# A nanobody against a guanylate kinase-like domain

The surface covered by this nanobody consists of a strand, the loop leading into it and parts of two helices, with acidic side chains lying near hydrophobic ones. It belongs to our target, a guanylate kinase-like domain-containing protein from a Berkelbacteria bacterium.

Target sequence: MKPVPVLVVGPSGVGKNVIIDRIVPMFPNLEFYKTTTTRPQRTPGEDKYHFVSEEAFTRLIEAGAFLEWEEFDHHRYGTQIRHLREILDRGQYPVPRSAIDVRGVVSYKRTFPGTLAIFIAYESLGDMPDRLRRTRPMMTEQDIAGRLAIAQREMEQQDVCEATVINRAGKLDEAVEEVAQIIEHHLGLRRHSASGSVPGTQGGA

Starting nanobody: QVQLQESGGGLVQPGGSLRLSCAASGTLFRFSKMGWYRQAPGKERELVASIGPSGSTNYAESVEGRFTISRDNVKNTLYLQMNSLKPEDTAMYYCRDFLSKSWGQGTQVTVSS

A model of the two together, with the target as the first chain:
Amino acid sequence: MKPVPVLVVGPSGVGKNVIIDRIVPMFPNLEFYKTTTTRPQRTPGEDKYHFVSEEAFTRLIEAGAFLEWEEFDHHRYGTQIRHLREILDRGQYPVPRSAIDVRGVVSYKRTFPGTLAIFIAYESLGDMPDRLRRTRPMMTEQDIAGRLAIAQREMEQQDVCEATVINRAGKLDEAVEEVAQIIEHHLGLRRHSASGSVPGTQGGA
Amino acid sequence: QVQLQESGGGLVQPGGSLRLSCAASGTLFRFSKMGWYRQAPGKERELVASIGPSGSTNYAESVEGRFTISRDNVKNTLYLQMNSLKPEDTAMYYCRDFLSKSWGQGTQVTVSS
């Protein structure tokens, strides 16, 4: 069976990165993908990115090396097709960390047919204004309304994914287990276990 | 093993209605995006409608306003309500489970001239 990229996507703040960080260690065949960036390395041991110069990044653009790239917070971030293919050639399933929007999902599927995309959805957006008021007390009501409008649009775009998992408030372990079940059944992968799967309890969530 | 079984096709006069069903088993139905495709003789299979697990729908322009896709996550069943049928809707209709990439065997819809 050929490995494919596994995308876990969804609106900002839905918990997709926490789910990714839980899921990848559960499966020996899943591997984090490192994004290429022009952001300076902040510490000598930081290894979550491929750090390159602005000039090198531009050369990669001109060479058509990126599946996609974008600018964020004055730096550029990109997904190199070659790095994904290296992971796939090792028999591993690359799992990109966050920053993949719906257009990124389309790009992955165009480049790697068979890409599995799992959308993480809010149960309801009705609680979002109150959550933002509690967690981001400096946000104005206009900022909160803007965030809600963006989240509503993002939720409408789950149509490009094969599967959706709802992350209910206080139920992160259930969302993680549901994503793991999709990966097991769809891709035929097995979780780490001495005698079977050990769902969601490794390391105390 | 995923199995999809369509039913509800048949012969109908123009302007008539049919309701297609697709019973799913051996699947993670409650997580899966589901859809209906159709294939007329000599043509490629085309998407008619799709529906996500949370009820988000999408329709081909040629059927919007006439067809309604729905799902029952308790019964693991996908539906297509087809109203105001036209001869151009004549095709084999297939159920699609996007997560498992499975197809049903199809059900024939024929809109008589």

All structures and binding effects here are computed rather than measured, with a model scoring each interface. Numbering is sequential along each chain and follows no antibody scheme. The binder ends at residue 113, and every higher number below belongs to the target.

The binder uses all three of its complementarity-determining loops. CDR1 reaches from Asp159 across the strand at Thr164 to the helix bearing Glu178 and Ile182. CDR2 sits by Gln158, and CDR3 lies between Glu162 and His186. Each mutant is built on and compared with the incumbent, the best design so far.

## Tyrosine in place of Leu28

The binder's Leu28, in CDR1, rests against the target's Ile182 and His185. With tyrosine here, predicted binding is greatly reduced, and the model cannot place the binder with confidence. A long, rigid ring with a polar tip probably fits this helix surface less well than leucine does.

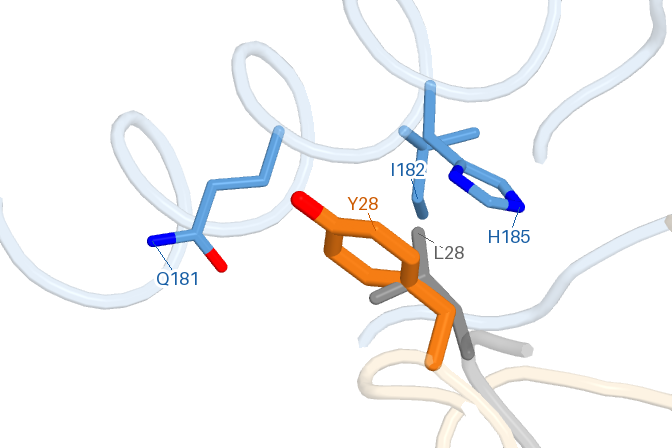
Tyrosine in place of Leu28 near Gln181, Ile182 and His185, with the old side chain gray, the new one orange and target residues blue. Throughout, dashed lines are the polar contacts of just the one model drawn; only those that persist from model to model count as bonds in the text.

## Lysine in place of Ser54

Ser54 of CDR2 hydrogen-bonds to the target's Gln158. Lysine is predicted to weaken binding sharply. No reliable pose emerges, but we can infer that a long, charged chain is hard to accommodate where a short hydroxyl group serves.

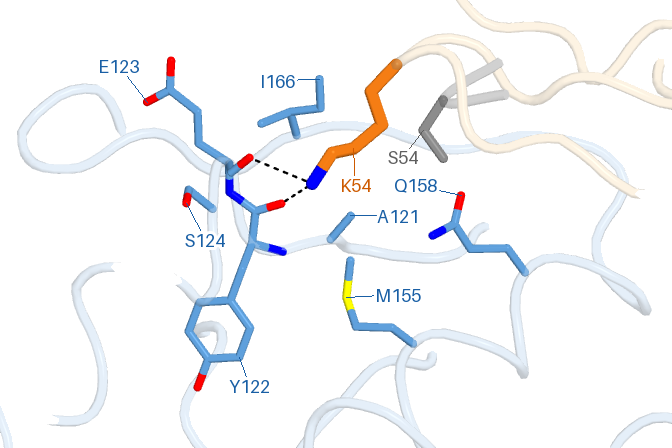
Lysine in place of Ser54, with target residues including Ala121, Met155, Gln158 and Ile166.

## Glutamate in place of Phe31, histidine in place of Phe98

In CDR1, Phe31 makes a backbone-to-backbone hydrogen bond with the target's Thr164 and lays its ring against Glu178 and Ile182. Phe98, in CDR3, only grazes Glu162. The double mutant is far inferior by the score and has no dependable pose. Repulsion between Glu31 and the target's Glu178 is plausible, although the two changes cannot be judged separately.

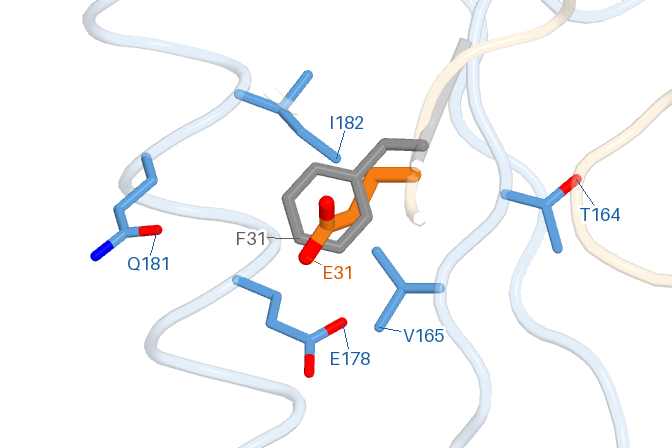
Glutamate in place of Phe31, near the target's Thr164, Glu178 and Ile182.

## Threonine in place of Ser54

Threonine adds a methyl group to the serine that bonds with the target's Gln158. Predicted binding is improved, and this mutant becomes the incumbent. Thr54 retains the hydrogen bond and also packs against Gln158 and Ile166. The methyl group likely fills a little space beside the strand without sacrificing the polar contact.

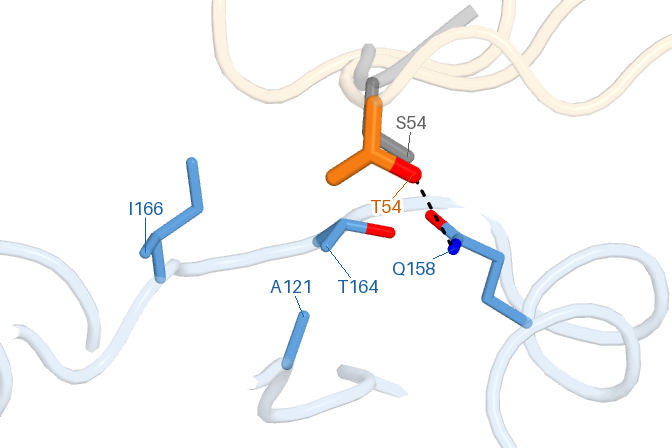
Threonine in place of Ser54, among the target's Ala121, Gln158, Thr164 and Ile166.

## Proline in place of Thr54

The binder's Thr54 now offers both a hydrogen bond to Gln158 and packing against Gln158 and Ile166. Proline is inferior by the score, so threonine stays. Pro54 touches Thr164 instead of those partners. Lacking a hydroxyl, it cannot make the same bond, and its ring may also constrain the loop.

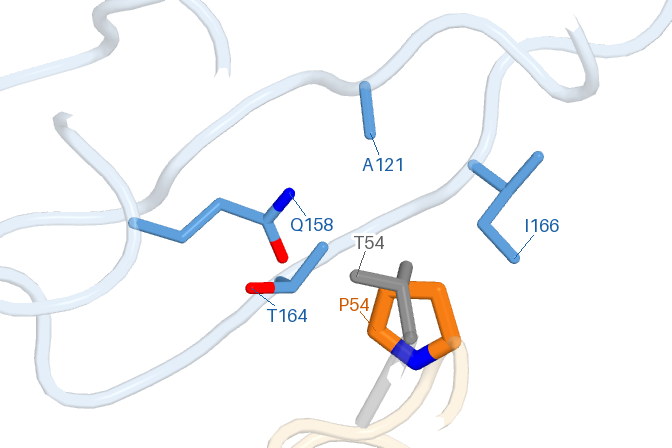
Proline in place of Thr54, near the target's Gln158, Thr164 and Ile166.

## Tyrosine in place of Leu99

Leu99 of CDR3 nestles among the target's Glu162, Ala163, Ile182 and His186, and its backbone hydrogen-bonds to His186. Tyrosine brings a large reduction in predicted binding, leaving the binder's placement uncertain. This niche between strand and helix may be too confined for an aromatic ring.

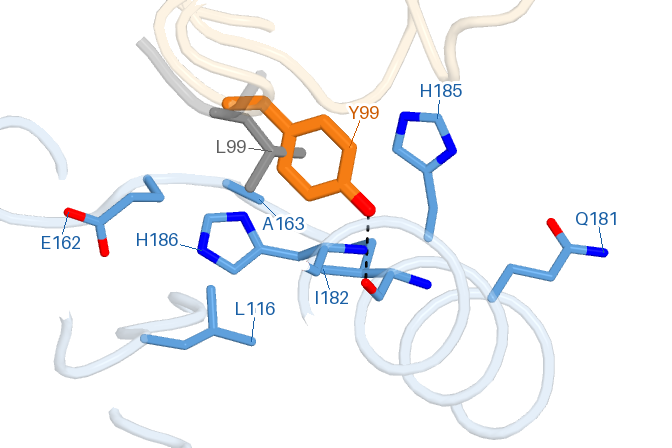
Tyrosine in place of Leu99, with target residues including Glu162, Ala163, Ile182 and His186.

## Isoleucine in place of Phe31

This change keeps position 31 hydrophobic while removing the ring that lies on the target's Glu178 and Ile182. It is predicted to weaken binding greatly. Ile31 preserves the backbone bond to Thr164 and the contact with Ile182, but no longer engages Glu178. Hydrophobicity alone is apparently insufficient here.

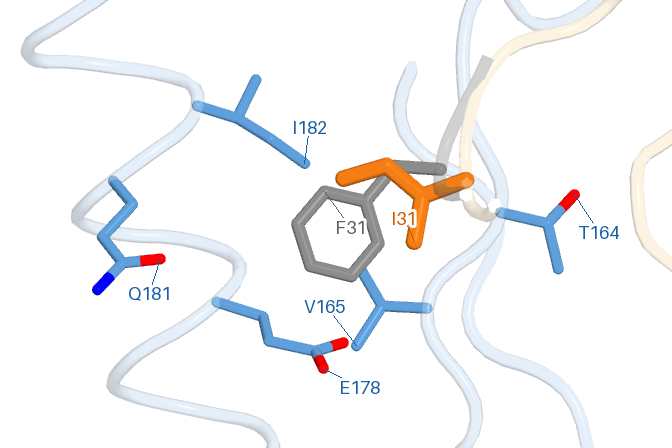
Isoleucine in place of Phe31, near the target's Thr164, Glu178 and Ile182.

## Methionine in place of Arg30

Arg30 of CDR1 forms a salt bridge with the target's Glu178. With methionine, predicted binding is essentially unchanged, and the incumbent keeps its arginine. Met30 has no lasting contact with the target, so the bridge seems to contribute little. Surface ion pairs often gain little over the contacts each charge would make with water.

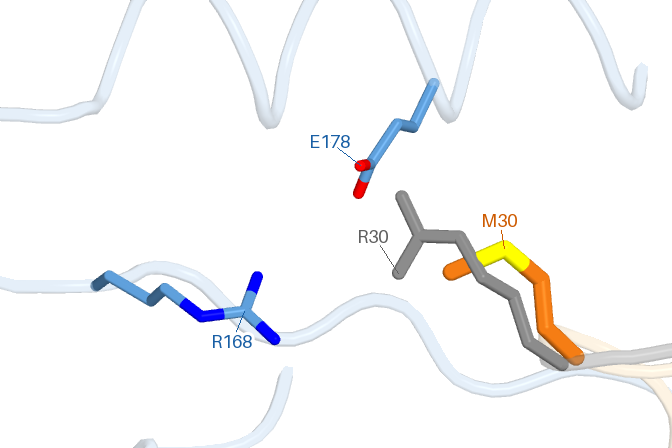
Methionine in place of Arg30, with the target's Arg168 and Glu178.

## Glutamate in place of Lys33

Lys33 of CDR1 forms a salt bridge with the target's Asp159 and hydrogen-bonds to that residue's backbone, while its own backbone pairs with that of Glu162. Reversing the charge gives a far inferior score and no trustworthy pose. Glutamate would forfeit the bridge and bring negative charge toward two acidic residues, a likely source of repulsion.

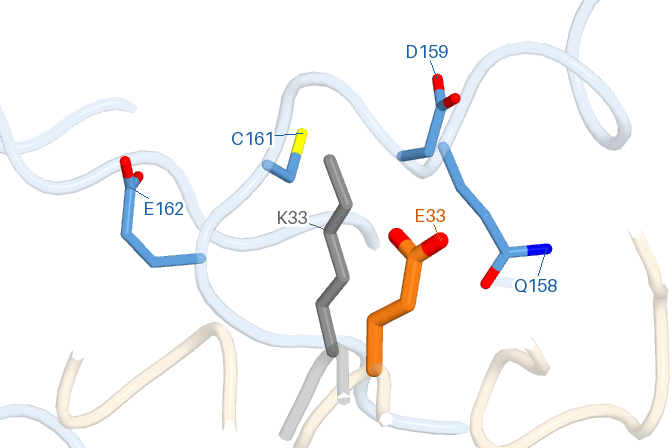
Glutamate in place of Lys33, beside the target's Gln158, Asp159, Cys161 and Glu162.

## Histidine in place of Leu99

Histidine offers a smaller ring than tyrosine for the leucine's niche among the target's Glu162, Ala163, Ile182 and His186. Predicted binding falls steeply, and the model finds no convincing arrangement. Both replacements are flat and more polar than leucine, suggesting that this site prefers a branched aliphatic group.

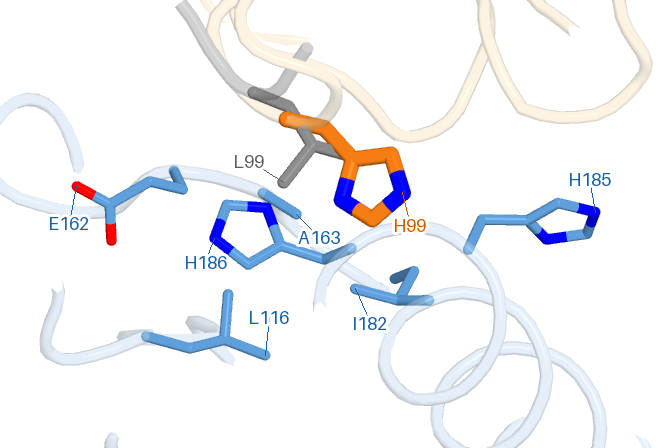
Histidine in place of Leu99, with target residues including Leu116, Ala163, Ile182 and His186.

## Lysine in place of Phe31, tryptophan in place of Thr54

These changes replace the binder's ring on Glu178 and Ile182 and its hydroxyl at Gln158. Together they are predicted to weaken binding severely, and the pose becomes unreliable. Tryptophan may crowd CDR2, or lysine may sit poorly against Ile182 despite the nearby acid. This mutant cannot tell us which matters.

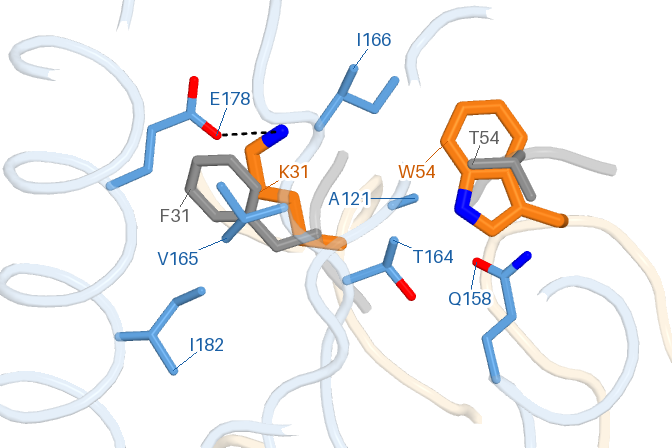
Lysine in place of Phe31 and tryptophan in place of Thr54, with target residues including Gln158, Ile166, Glu178 and Ile182.

## Alanine in place of Phe31

Alanine trims the side chain covering the target's Glu178 and Ile182 to a methyl group. By the score, the mutant is much inferior. Ala31 still bonds to the Thr164 backbone and touches Ile182, and the binder's Leu28 gains contact with Gln181. As with isoleucine, however, the Glu178 contact disappears, which may explain both losses.

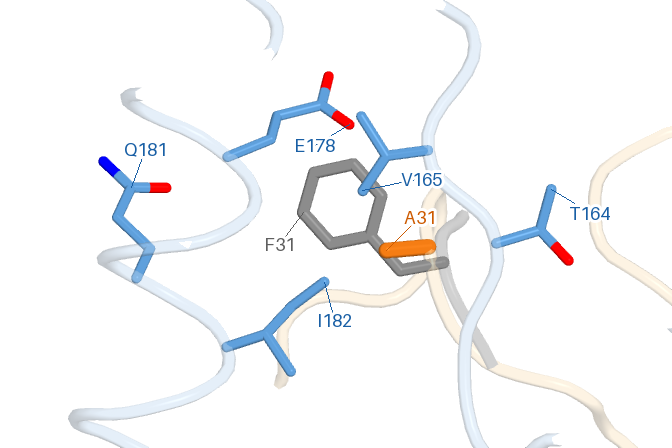
Alanine in place of Phe31, near the target's Thr164, Glu178, Gln181 and Ile182.

## Asparagine in place of Ser56

Ser56 of CDR2 only brushes the target's Gln158. Asparagine proves superior by the score and joins Thr54 in the new incumbent. Asn56 packs against Gln158, so its extra reach probably closes a small gap while keeping this position polar.

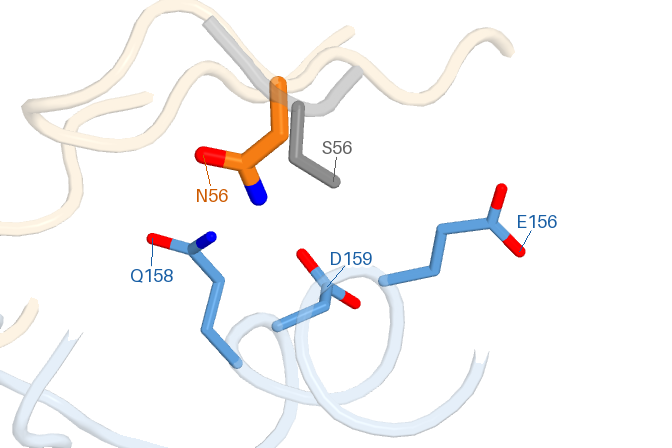
Asparagine in place of Ser56, near the target's Glu156, Gln158 and Asp159.

## Asparagine in place of Phe31

Here a small amide replaces the binder's ring on Glu178 and Ile182. Predicted binding is about the same, and the incumbent retains phenylalanine.

Asn31 keeps the backbone pairing with Thr164 and the contact with Ile182, and adds hydrogen bonds to the Thr164 backbone and to Glu178. The backbone of the binder's Gly26 also bonds to His185. These polar contacts plausibly compensate for the ring. Notice that phenylalanine and asparagine both engage Glu178, whereas isoleucine and alanine do not.

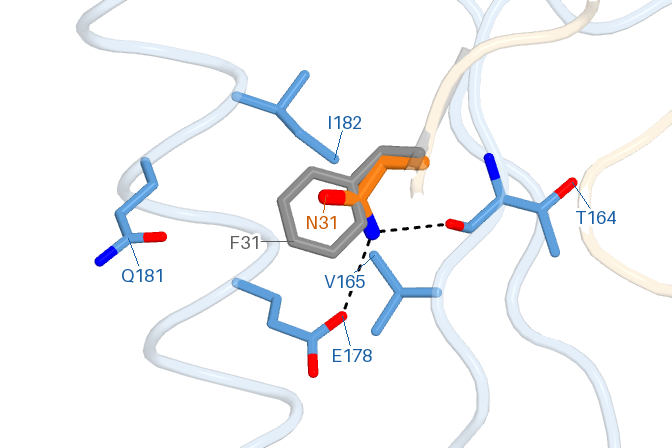
Asparagine in place of Phe31, with the target's Thr164, Val165, Glu178 and Ile182.

## Leucine in place of Phe98

Phe98 of CDR3 makes only glancing contact with the target's Glu162. Leucine is predicted to weaken binding and is not kept. Leu98 is just as peripheral, but the binder's Leu99 loses contact with Ile182 while Phe31 gains contact with Val165. The effect may be indirect, with the ring at 98 helping to position its neighbor.

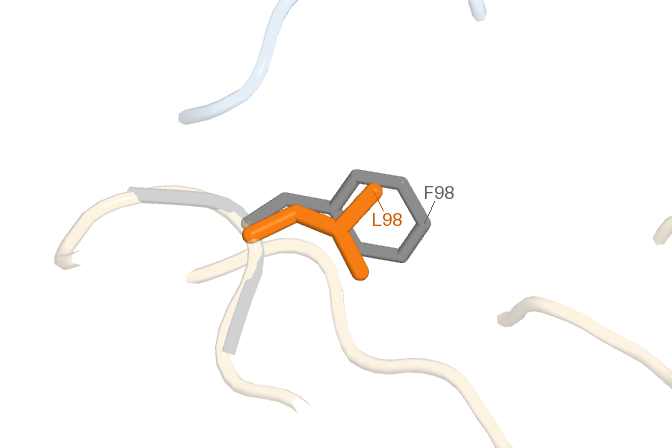
Leucine in place of Phe98, with no target residue close enough to be drawn.

## Asparagine in place of Phe31, valine in place of Gly52

The amide again replaces the ring on the target's Glu178 and Ile182, now alongside a change at Gly52 of CDR2, which has no persistent target contact. Predicted binding is improved, and both changes enter the incumbent.

Asn31 repeats its hydrogen bonds to Thr164 and Glu178. Val52 packs against Gln158, while the binder's Asn56 gives up that contact. Since asparagine at 31 was neutral by itself, valine probably supplies the gain by covering Gln158 better. Valine is never tried alone, so it may depend on the pairing.

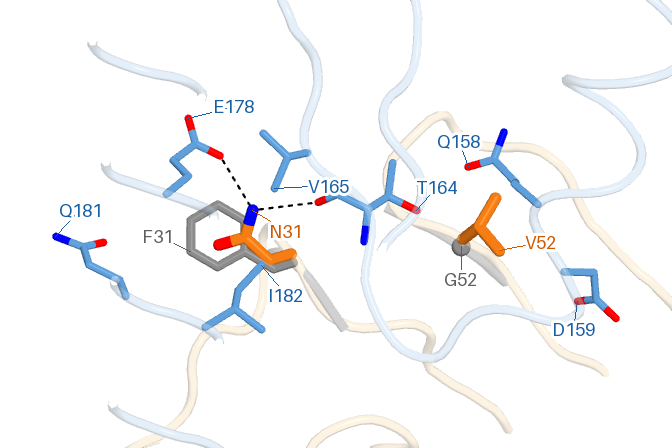
Asparagine in place of Phe31 and valine in place of Gly52, with target residues including Gln158, Thr164, Glu178 and Ile182.

## Tyrosine in place of Phe98

Tyrosine adds a hydroxyl to the binder's ring that skims Glu162. The score is practically level, so phenylalanine stays. Tyr98 packs more fully against Glu162 without evident benefit. Its tolerance, set beside the leucine result, fits a supporting role for an aromatic ring here.

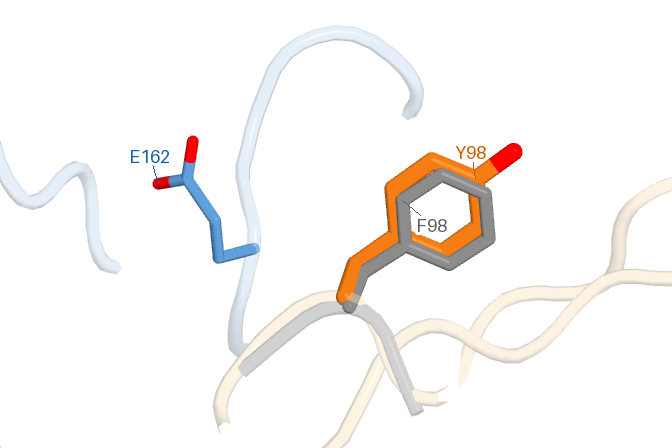
Tyrosine in place of Phe98, beside the target's Glu162.

## What this target wants from a binder

The best design carries Asn31, Val52, Thr54 and Asn56. It is far superior to the starting nanobody by the score, and its interface is predicted with confidence.

Final nanobody: QVQLQESGGGLVQPGGSLRLSCAASGTLFRNSKMGWYRQAPGKERELVASIVPTGNTNYAESVEGRFTISRDNVKNTLYLQMNSLKPEDTAMYYCRDFLSKSWGQGTQVTVSS

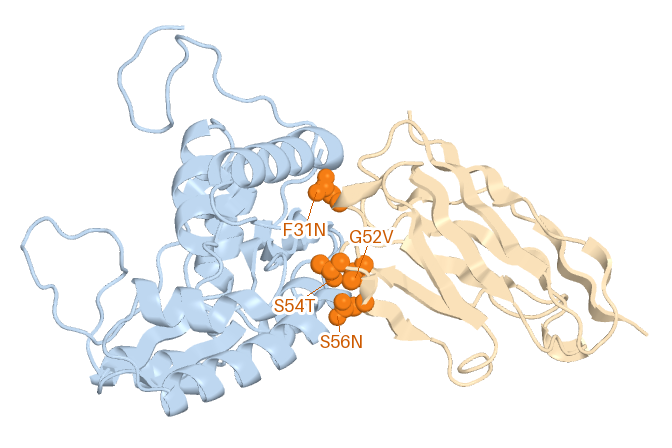
The whole final complex, with the target pale blue, the binder pale orange and the side chains that differ from the start as orange spheres.

The predictions favor keeping leucine at binder positions 28 and 99, against the target's Ile182 and the neighboring His185 and His186. They also favor the positive charge of Lys33 at Asp159, whereas the Arg30 salt bridge appears dispensable. Position 31 pairs with the Thr164 backbone and does best with a side chain that engages both Glu178 and Ile182, as phenylalanine and asparagine do. Position 98 prefers an aromatic ring, either phenylalanine or tyrosine.

The predicted gains center on the target's Gln158 and involve modest additions to CDR2. Threonine at 54 combines a hydrogen bond with packing on Ile166. Valine at 52, tested with Asn31, covers Gln158, and asparagine at 56 helps when introduced, although its contact is later lost.

The predictions argue against tyrosine at 28, tyrosine or histidine at 99, glutamate at 33, isoleucine or alanine at 31, lysine or proline at 54, and leucine at 98.